# Fitting an antibody to an anti-anti-sigma factor

A surface that mixes leucines with charged residues makes two demands on a binder. Hydrocarbon must be covered closely, while any polar group that loses its water needs a new partner. The site considered here, on an anti-anti-sigma factor from Propionibacteriales, poses both problems across a set of helices and loops.

The target, which may be one domain of the protein: MRDVEVVDRGSHEIVVFLRGDIDDAMEHDLRAALREIALLEEINDLDRVVVDARDVTTMGRAGLCFLLNLERYGEGRFEVDLSALSRPALRALERSHWHHLPVEA

The starting antibody Fv: VH: QVQLVQSGAEVKKPGASVKVSCKVSGYTFIVYTIHWVRQAPGKGLEWMGGFFRADGEAIYAQKFQGRVTMTEDTSTDTAYMELSSLRSEDTAVYYCATMPPRLGPPKYGIPWGRGTLVTVSS VL: QSALTQPPSASGSPGQSVTISCTGTSSDIGGNDLVSWYQQHPGKAPKLMIYEVSRRPSGVPDRFSGSKSGNTASLTVSGLQAEDEADYYCSSVDIEEESLVFGTGTKVTVL

Structure prediction before any mutation:
Amino acid sequence: MRDVEVVDRGSHEIVVFLRGDIDDAMEHDLRAALREIALLEEINDLDRVVVDARDVTTMGRAGLCFLLNLERYGEGRFEVDLSALSRPALRALERSHWHHLPVEA
Amino acid sequence: QVQLVQSGAEVKKPGASVKVSCKVSGYTFIVYTIHWVRQAPGKGLEWMGGFFRADGEAIYAQKFQGRVTMTEDTSTDTAYMELSSLRSEDTAVYYCATMPPRLGPPKYGIPWGRGTLVTVSS
Amino acid sequence: QSALTQPPSASGSPGQSVTISCTGTSSDIGGNDLVSWYQQHPGKAPKLMIYEVSRRPSGVPDRFSGSKSGNTASLTVSGLQAEDEADYYCSSVDIEEESLVFGTGTKVTVL
């Protein structure tokens, strides 16, 4: 299983669900999710985006880049909440300190 | 906001070991790599190693390999650094620290502990 | 891994600018953007002033700026004030050795 789902909760809040194996095969879906969040921000001026990744079983480079790009886009726009990560996602995030990750230009 | 609270000063004899604690509080749900950095009197900062809290693995600076152990008690969110076979040149302030996060601005803080003075004298 | 090389001291008068260099190798300064600068007053823990080469944490004034070119990073402190008198350390990540490396330190004096 691998899935990304953007859910508008109203009240200027979005939840992004990540589930299963978040690998490079998901690159297109992750870019689409980021574009959807950006569009919703332009329309509704978001306060907060929650990343719910409790069901992530692996987090690869594409998933890490998605999180980095979301954080960068949210600077000055909205808060990104990363408190709901699975242990595999947390491990990948900690290990990313030793890897070069591209940022969206 | 994340805070790092360190144990108090220690006086040790050469050949002994010291174990310094560092309690992590605040955003404890977010896992931070805990780094240990020391500073001898009048000298610069020296990285000793880091502990990856998500997988319980440590990396050590080559200079300290074999003398240092970094661990955590997850039930109390307390990191530990133990340095063995102490010498007078190990006299230093020992800091626990988080480093700037990979993801964006450091909204969770980038705390250093206040430091723990370890004095090694005969 | 050797420490990153910094000048041992630098000085300027109030209102002037001081630039501190931090020289490493292609495996650290030259190899990634994980370059930080720390300010340390006597008896205090270091404080992060710059991360990712040029970014400022919240609460750090914009008179602190960072850059890099090749294997050398630079910190510039403009509009010098008395409280800027401190020791300054750069740091980088050596990706090949999986280690953090600090610079040798620079004592900044405000004349």

Structures and changes in binding all come from computational prediction, not from laboratory measurement. Numbering is sequential along each chain, and binder residues are marked heavy or light. Each round tests replacements on the baseline, the best design so far.

## The heavy-chain loops CDR-H3 and CDR-H1

Round 1 tests heavy L103N. The leucine, in CDR-H3, rests against the target's helical L67, L68 and L93. The variant is predicted to be a weaker hit than the baseline and is dropped. It cannot be placed reliably, but a polar amide is probably a poor partner for three leucines.

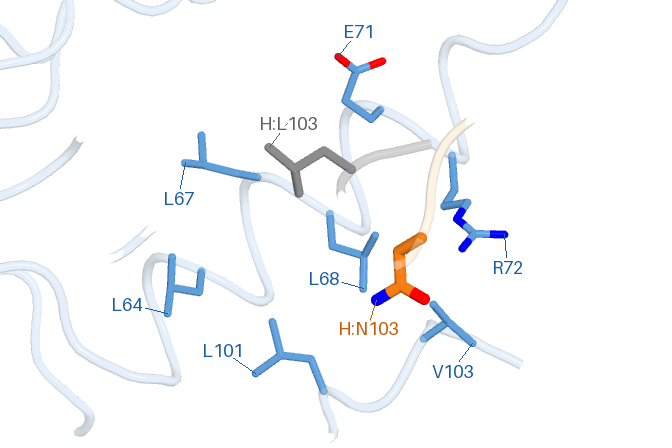
Heavy L103N is laid onto the earlier design's pose near target L67 and L68, with the old side chain gray, the new one orange and target residues blue. These views use one predicted model apiece and draw its polar contacts as dashes; the text follows the consensus of the predictions, so the two can differ.

Round 2 combines heavy Y32M + R102H + G104V. Heavy Y32 grazes target E94, heavy R102 lies against target S96 and hydrogen-bonds to the target's H99 backbone, and heavy G104 skims target L68, E71 and E75. No net effect on binding is predicted, so the baseline stays. The histidine packs on target L101, while the methionine and valine make only marginal contact. Opposing effects could be hidden in the sum.

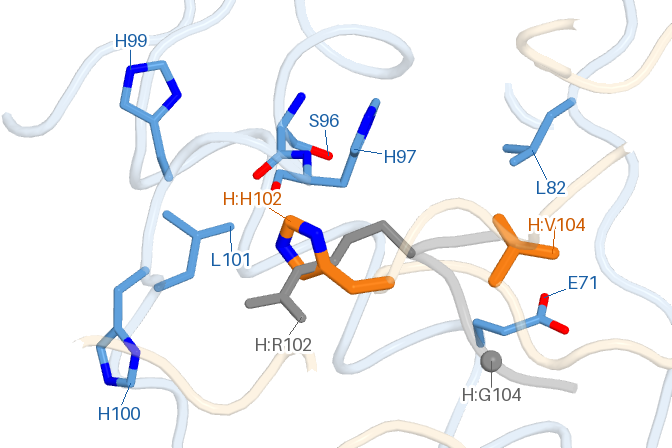
Heavy R102H + G104V are shown with target E71, L82, S96, H99 and L101.

Round 3 makes heavy Y32K alone, at the CDR-H1 tyrosine on the fringe of target E94. The target is expected to be engaged worse than by the baseline, and the lysine is discarded. No dependable pose emerges, and the tyrosine's faint contact does not explain the loss.

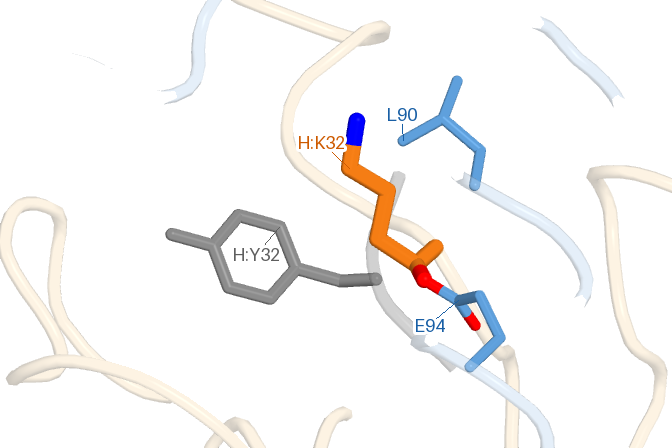
Heavy Y32K is shown with target L90 and E94.

## The target surface from R87 to W98

Round 4 tests heavy A54K in CDR-H2. The alanine sits against target L90 and R91, with backbone hydrogen bonds to target R87 and E94. This is a weaker predicted hit and is set aside. Its pose is uncertain, but a long, positive side chain plausibly suffers in a close space flanked by two arginines.

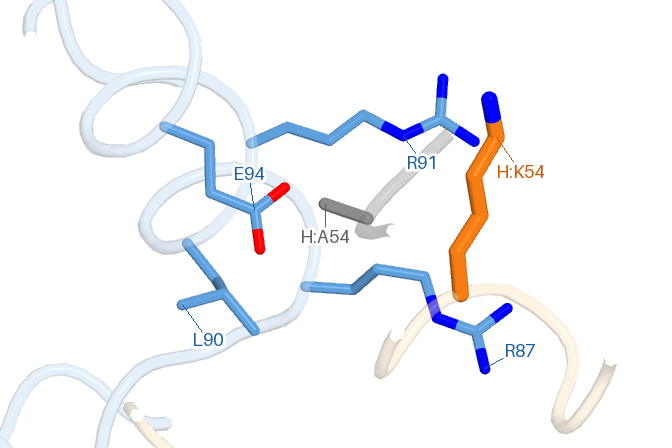
Heavy A54K is shown with target R87, L90, R91 and E94.

Round 5 brings light L34N, replacing a CDR-L1 leucine that lies against target H97. Computed binding shows no net change, and the leucine stays. The variant has no trustworthy pose, so whether its amide reaches the histidine remains open.

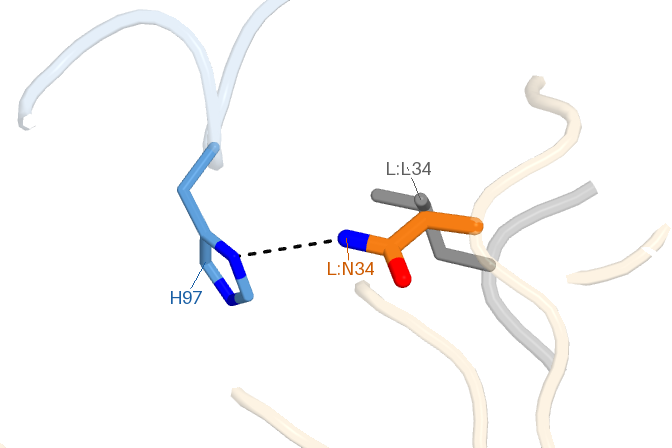
Light L34N is shown with target H97.

Round 6 makes heavy F52A, at a CDR-H2 ring that spans target E94, R95 and W98. With alanine in place, modelled engagement is worse, and the phenylalanine is retained. The complex cannot be placed with confidence, though a methyl group could hardly cover the same three residues.

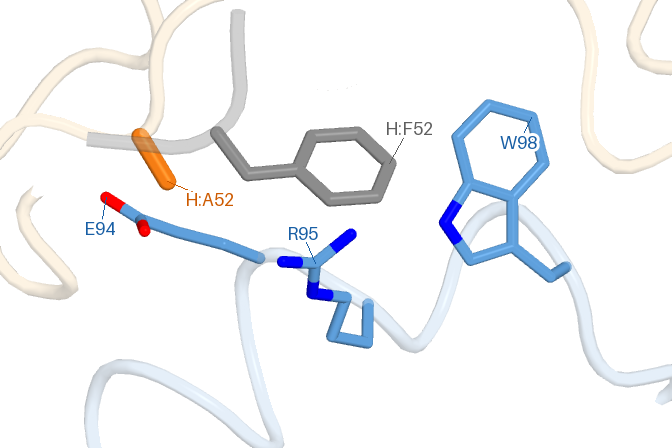
Heavy F52A is shown with target E94, R95 and W98.

## Where CDR-H3 and the light chain meet the target

Round 7 returns to the leucine that covers target L67, L68 and L93, with heavy L103V. The variant is a stronger predicted hit and becomes the baseline. Valine keeps all three partners. The heavy G104 backbone gains a hydrogen bond to target E71, while heavy K107 loses its salt bridge to that glutamate and heavy P105 leaves target E75. A shorter side chain that is still hydrophobic, unlike asparagine, may let the loop settle more closely.

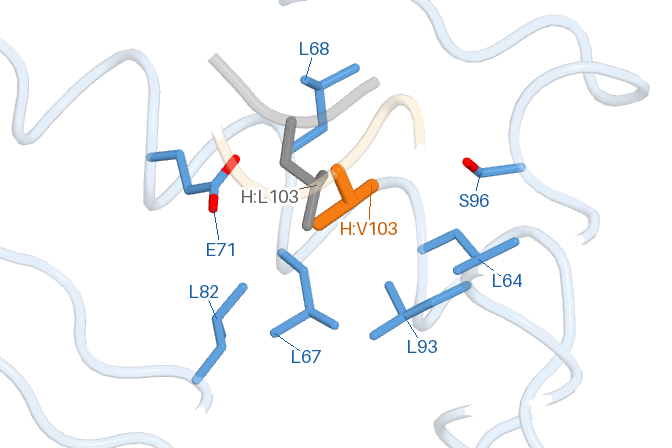
Heavy L103V is shown with target L67, L68, E71 and L93.

Round 8 changes CDR-L3 by light V93T, where the valine touches target W98. Predicted binding is about the same, and the replacement is not kept. Threonine has nearly the same shape and preserves the contact, which probably explains the tie.

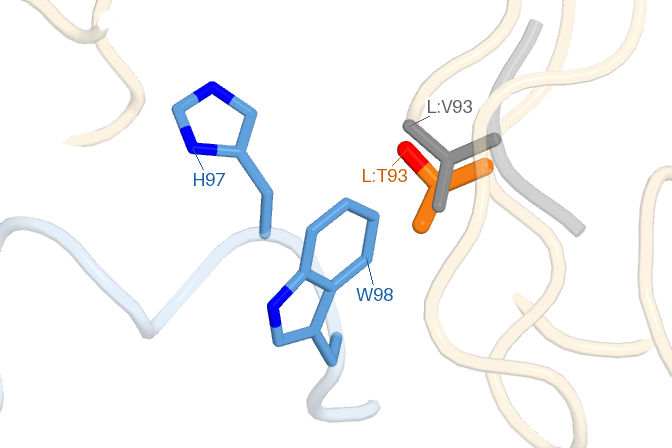
Light V93T is shown with target H97 and W98.

Round 9 tests heavy R102L. In this baseline the arginine packs against target S96 and L101 and hydrogen-bonds to the latter's backbone. Engagement is predicted to worsen, so the arginine remains. No firm pose is available, but leucine has no polar group to offer this loop, as arginine and histidine do.

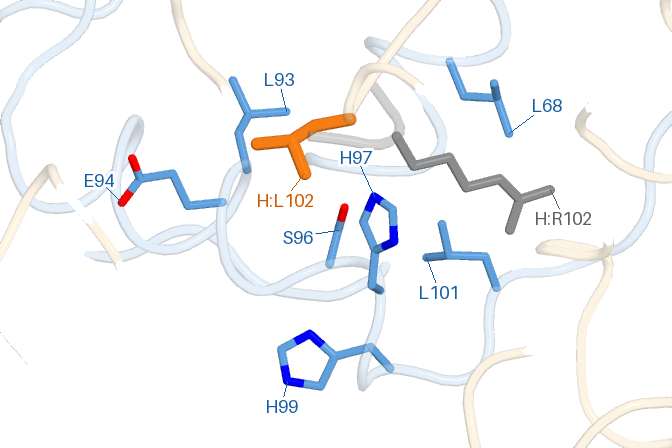
Heavy R102L is shown with target S96, H97, H99 and L101.

Round 10 revisits the leucine beside target H97 with light L34D. The result is a far stronger predicted hit and the new baseline. Aspartate both packs on the histidine and hydrogen-bonds to it. Heavy M99 and light V93 also close on that ring, and heavy T33 packs on target E94, although heavy R102 loses its bond to target L101. Since the similarly sized asparagine brought no gain, the charged carboxylate is the likely advantage.

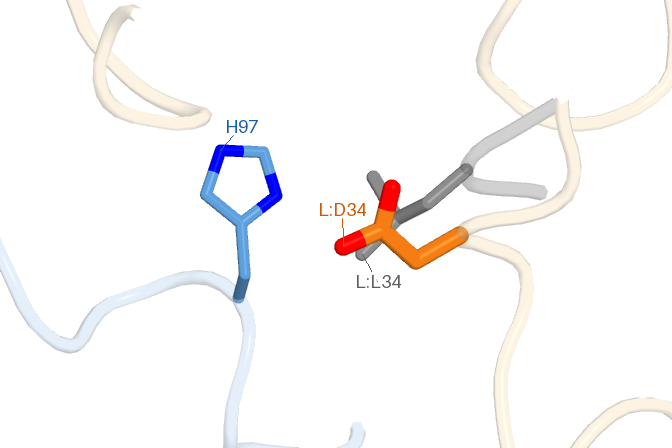
Light L34D is shown with target H97.

Round 11 makes light S99T, at a CDR-L3 serine that only brushes target W98. No net effect is computed, and the baseline stands. Heavy H35 now touches the tryptophan, but the threonine stays peripheral, apparently burying little with its extra methyl group.

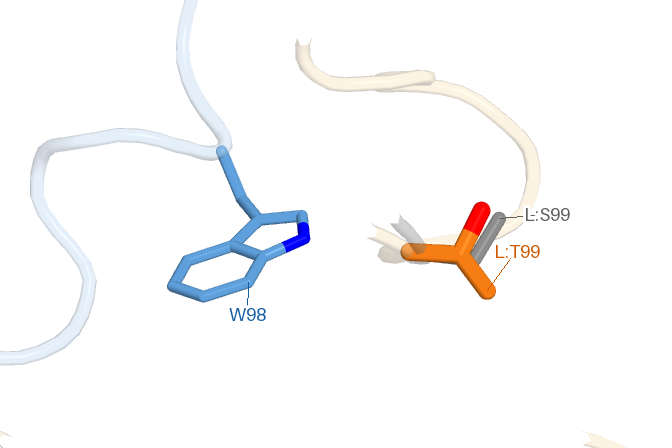
Light S99T is shown with target W98.

Round 12 tests heavy G104L, at the glycine whose backbone bonds to target E71. The target is predicted to be engaged better, and the leucine is carried forward. It gives up that bond but packs on target L82, which the valine of round 2 scarcely reached. Heavy I30, R102 and P105 gain contacts with target S83, H97 and E71 respectively, while light D34 and E98 each lose one. The added hydrophobic reach probably outweighs the losses.

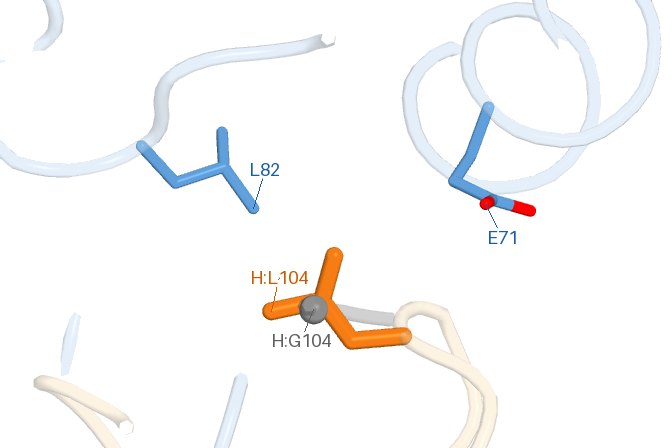
Heavy G104L is shown with target E71 and L82.

## The polar contacts around the site

Round 13 combines heavy R53N + P105N + light V93S. The arginine's backbone bonds to target E94, the proline rests on target E71, and the valine touches target H97 and W98. The variant is a comparable predicted hit and is not adopted. Heavy N53 keeps the backbone bond, heavy N105 bonds to target E75, and light S93 bonds to the target's H97 backbone. These gains may be offset by lost packing and a broken salt bridge between heavy K107 and target E71.

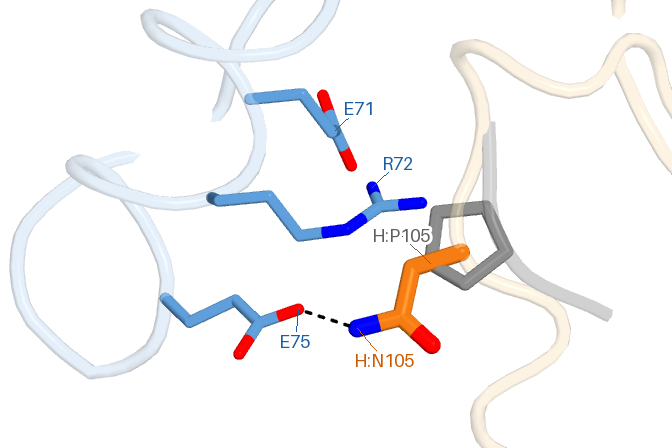
Heavy P105N is shown with target E71, R72 and E75.

Round 14 changes the binder by heavy R102D. The arginine now packs on target S96, H97 and L101, with backbone bonds to the first two, and lies near the like charge of target R72. A severe impairment is predicted, and the variant is rejected. Aspartate removes the repulsion but loses the packing on target L101 and the bond to target H97. It is probably too short, and its charge may be costly to bury here.

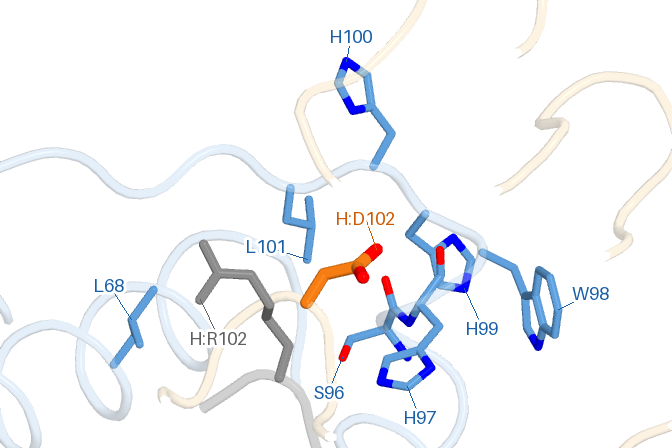
Heavy R102D is shown with target S96, H97 and L101.

Round 15 combines heavy Y32D + R53Y + D55S. The tyrosine grazes target E94, and the arginine's backbone bonds to it. The aspartate, also near that glutamate, forms salt bridges with target R91 and R95. Modelled engagement matches the baseline, which is retained. Heavy D32 has no steady contact and heavy Y53 only a faint one, but heavy S55 hydrogen-bonds to target E94 and R95. Those bonds, and relief from like charge, may compensate for the salt bridges.

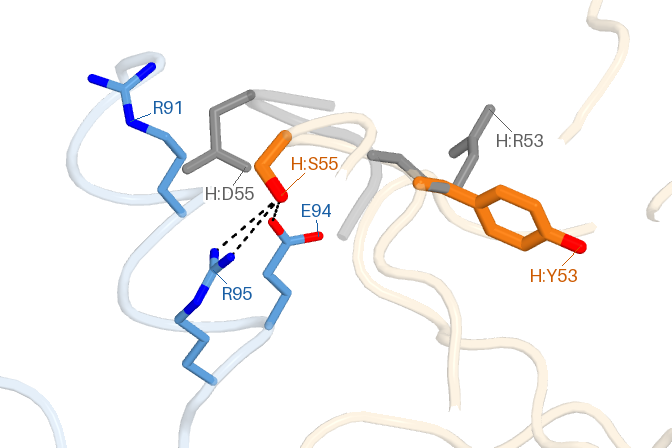
Heavy D55S + R53Y are shown with target R91, E94 and R95.

Round 16 tests heavy V31T + D55N + light R55M. The valine packs on target L90 and L93, and the aspartate pairs with target R91 and R95. The CDR-L2 arginine pairs with target E75, close to target R72. This is a far weaker predicted hit and is dropped. Heavy T31 trades target L93 for a hydrogen bond to target E94, heavy N55 makes only glancing contact, and light M55 makes none steadily. New salt bridges from heavy E57 and K107 apparently cannot make up the loss, but no single replacement can be blamed.

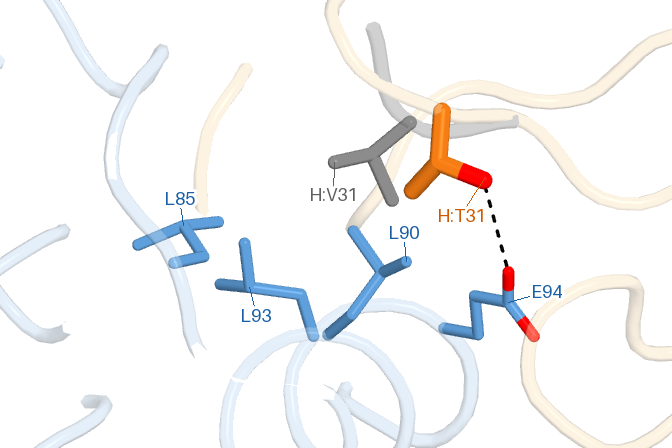
Heavy V31T is shown with target L85, L90, L93 and E94.

## Packing by CDR-H2 and the third loops

Round 17 combines heavy A54T + R102Y + light E98Q. The alanine lies against target L90 and R91, the arginine against target S96, H97 and L101, and the glutamate at the edge of target W98. An enhancement of binding is predicted, and all three enter the baseline. Heavy T54 keeps its backbone bonds and adds packing and a hydrogen bond at target E94. Heavy Y102 retains the arginine's packing, reaches target L68, and replaces the repulsion at target R72 with a backbone hydrogen bond. Light Q98 settles against the tryptophan. Each change is plausibly helpful, but the credit belongs to the set.

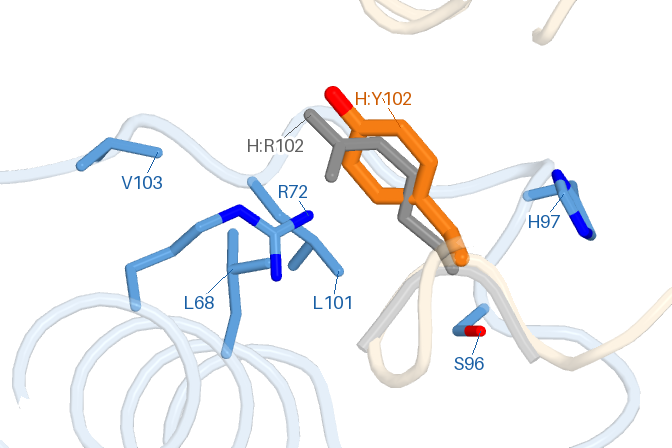
Heavy R102Y is shown with target L68, R72, S96, H97 and L101.

Round 18 makes heavy V103F. The valine packs on target L67, L68 and L93 and has a backbone bond to target R72. Engagement is predicted to be worse, so valine stays. The ring keeps these contacts and adds target L82, but heavy I30 loses that same leucine and heavy Y102 loses its bond to target R72. The extra bulk seems to displace useful neighbours.

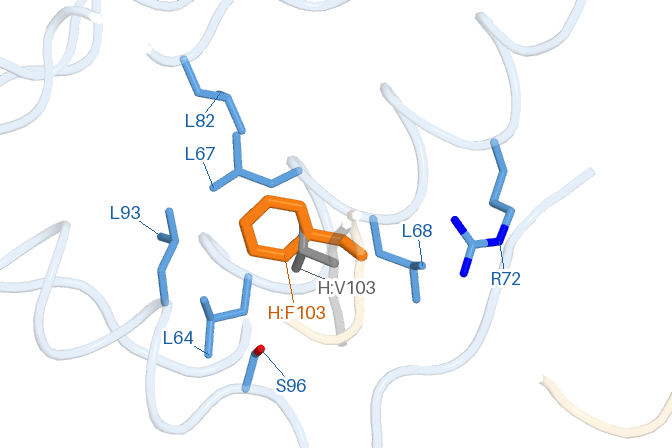
Heavy V103F is shown with target L67, L68, R72, L82 and L93.

## What this target wants

The best design is that of round 17, carrying heavy A54T + R102Y + L103V + G104L and light L34D + E98Q. Its interface is modelled with confidence, and its predicted binding is far better than at the start.

Its sequence: VH: QVQLVQSGAEVKKPGASVKVSCKVSGYTFIVYTIHWVRQAPGKGLEWMGGFFRTDGEAIYAQKFQGRVTMTEDTSTDTAYMELSSLRSEDTAVYYCATMPPYVLPPKYGIPWGRGTLVTVSS VL: QSALTQPPSASGSPGQSVTISCTGTSSDIGGNDDVSWYQQHPGKAPKLMIYEVSRRPSGVPDRFSGSKSGNTASLTVSGLQAEDEADYYCSSVDIEEQSLVFGTGTKVTVL

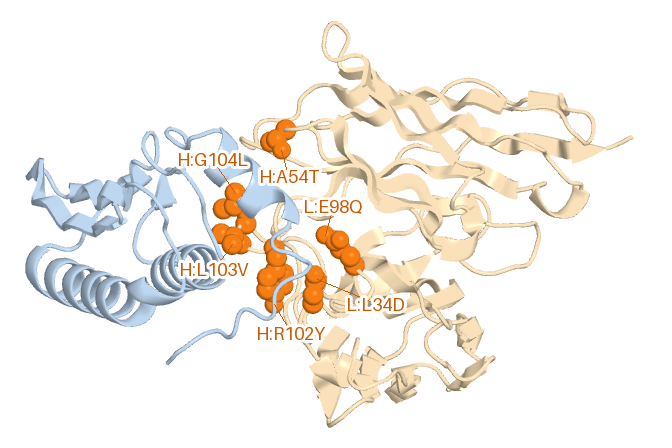
The whole final complex shows the target in pale blue, the binder in pale orange and the side chains that differ from the start as orange spheres.

At the target's leucines, the predictions favor hydrophobic side chains of the proper size. Heavy 103 does best with valine against target L67, L68 and L93, and heavy 104 with a leucine that reaches target L82. Heavy 102 appears to need a sizeable side chain with a polar group, such as arginine or tyrosine, along target S96, H97 and L101.

The clearest polar preference is for aspartate at light 34, facing target H97. In CDR-H2, the predictions favor phenylalanine at heavy 52 over target E94, R95 and W98, and a small residue at heavy 54. The best design also keeps the salt bridges of heavy D55 and light R55, although neither was tested alone. Light 93 and 99 tolerate conservative changes without predicted gain.

The replacements to avoid, by these predictions, are asparagine or phenylalanine at heavy 103, leucine or especially aspartate at heavy 102, alanine at heavy 52, and lysine at heavy 32 or 54.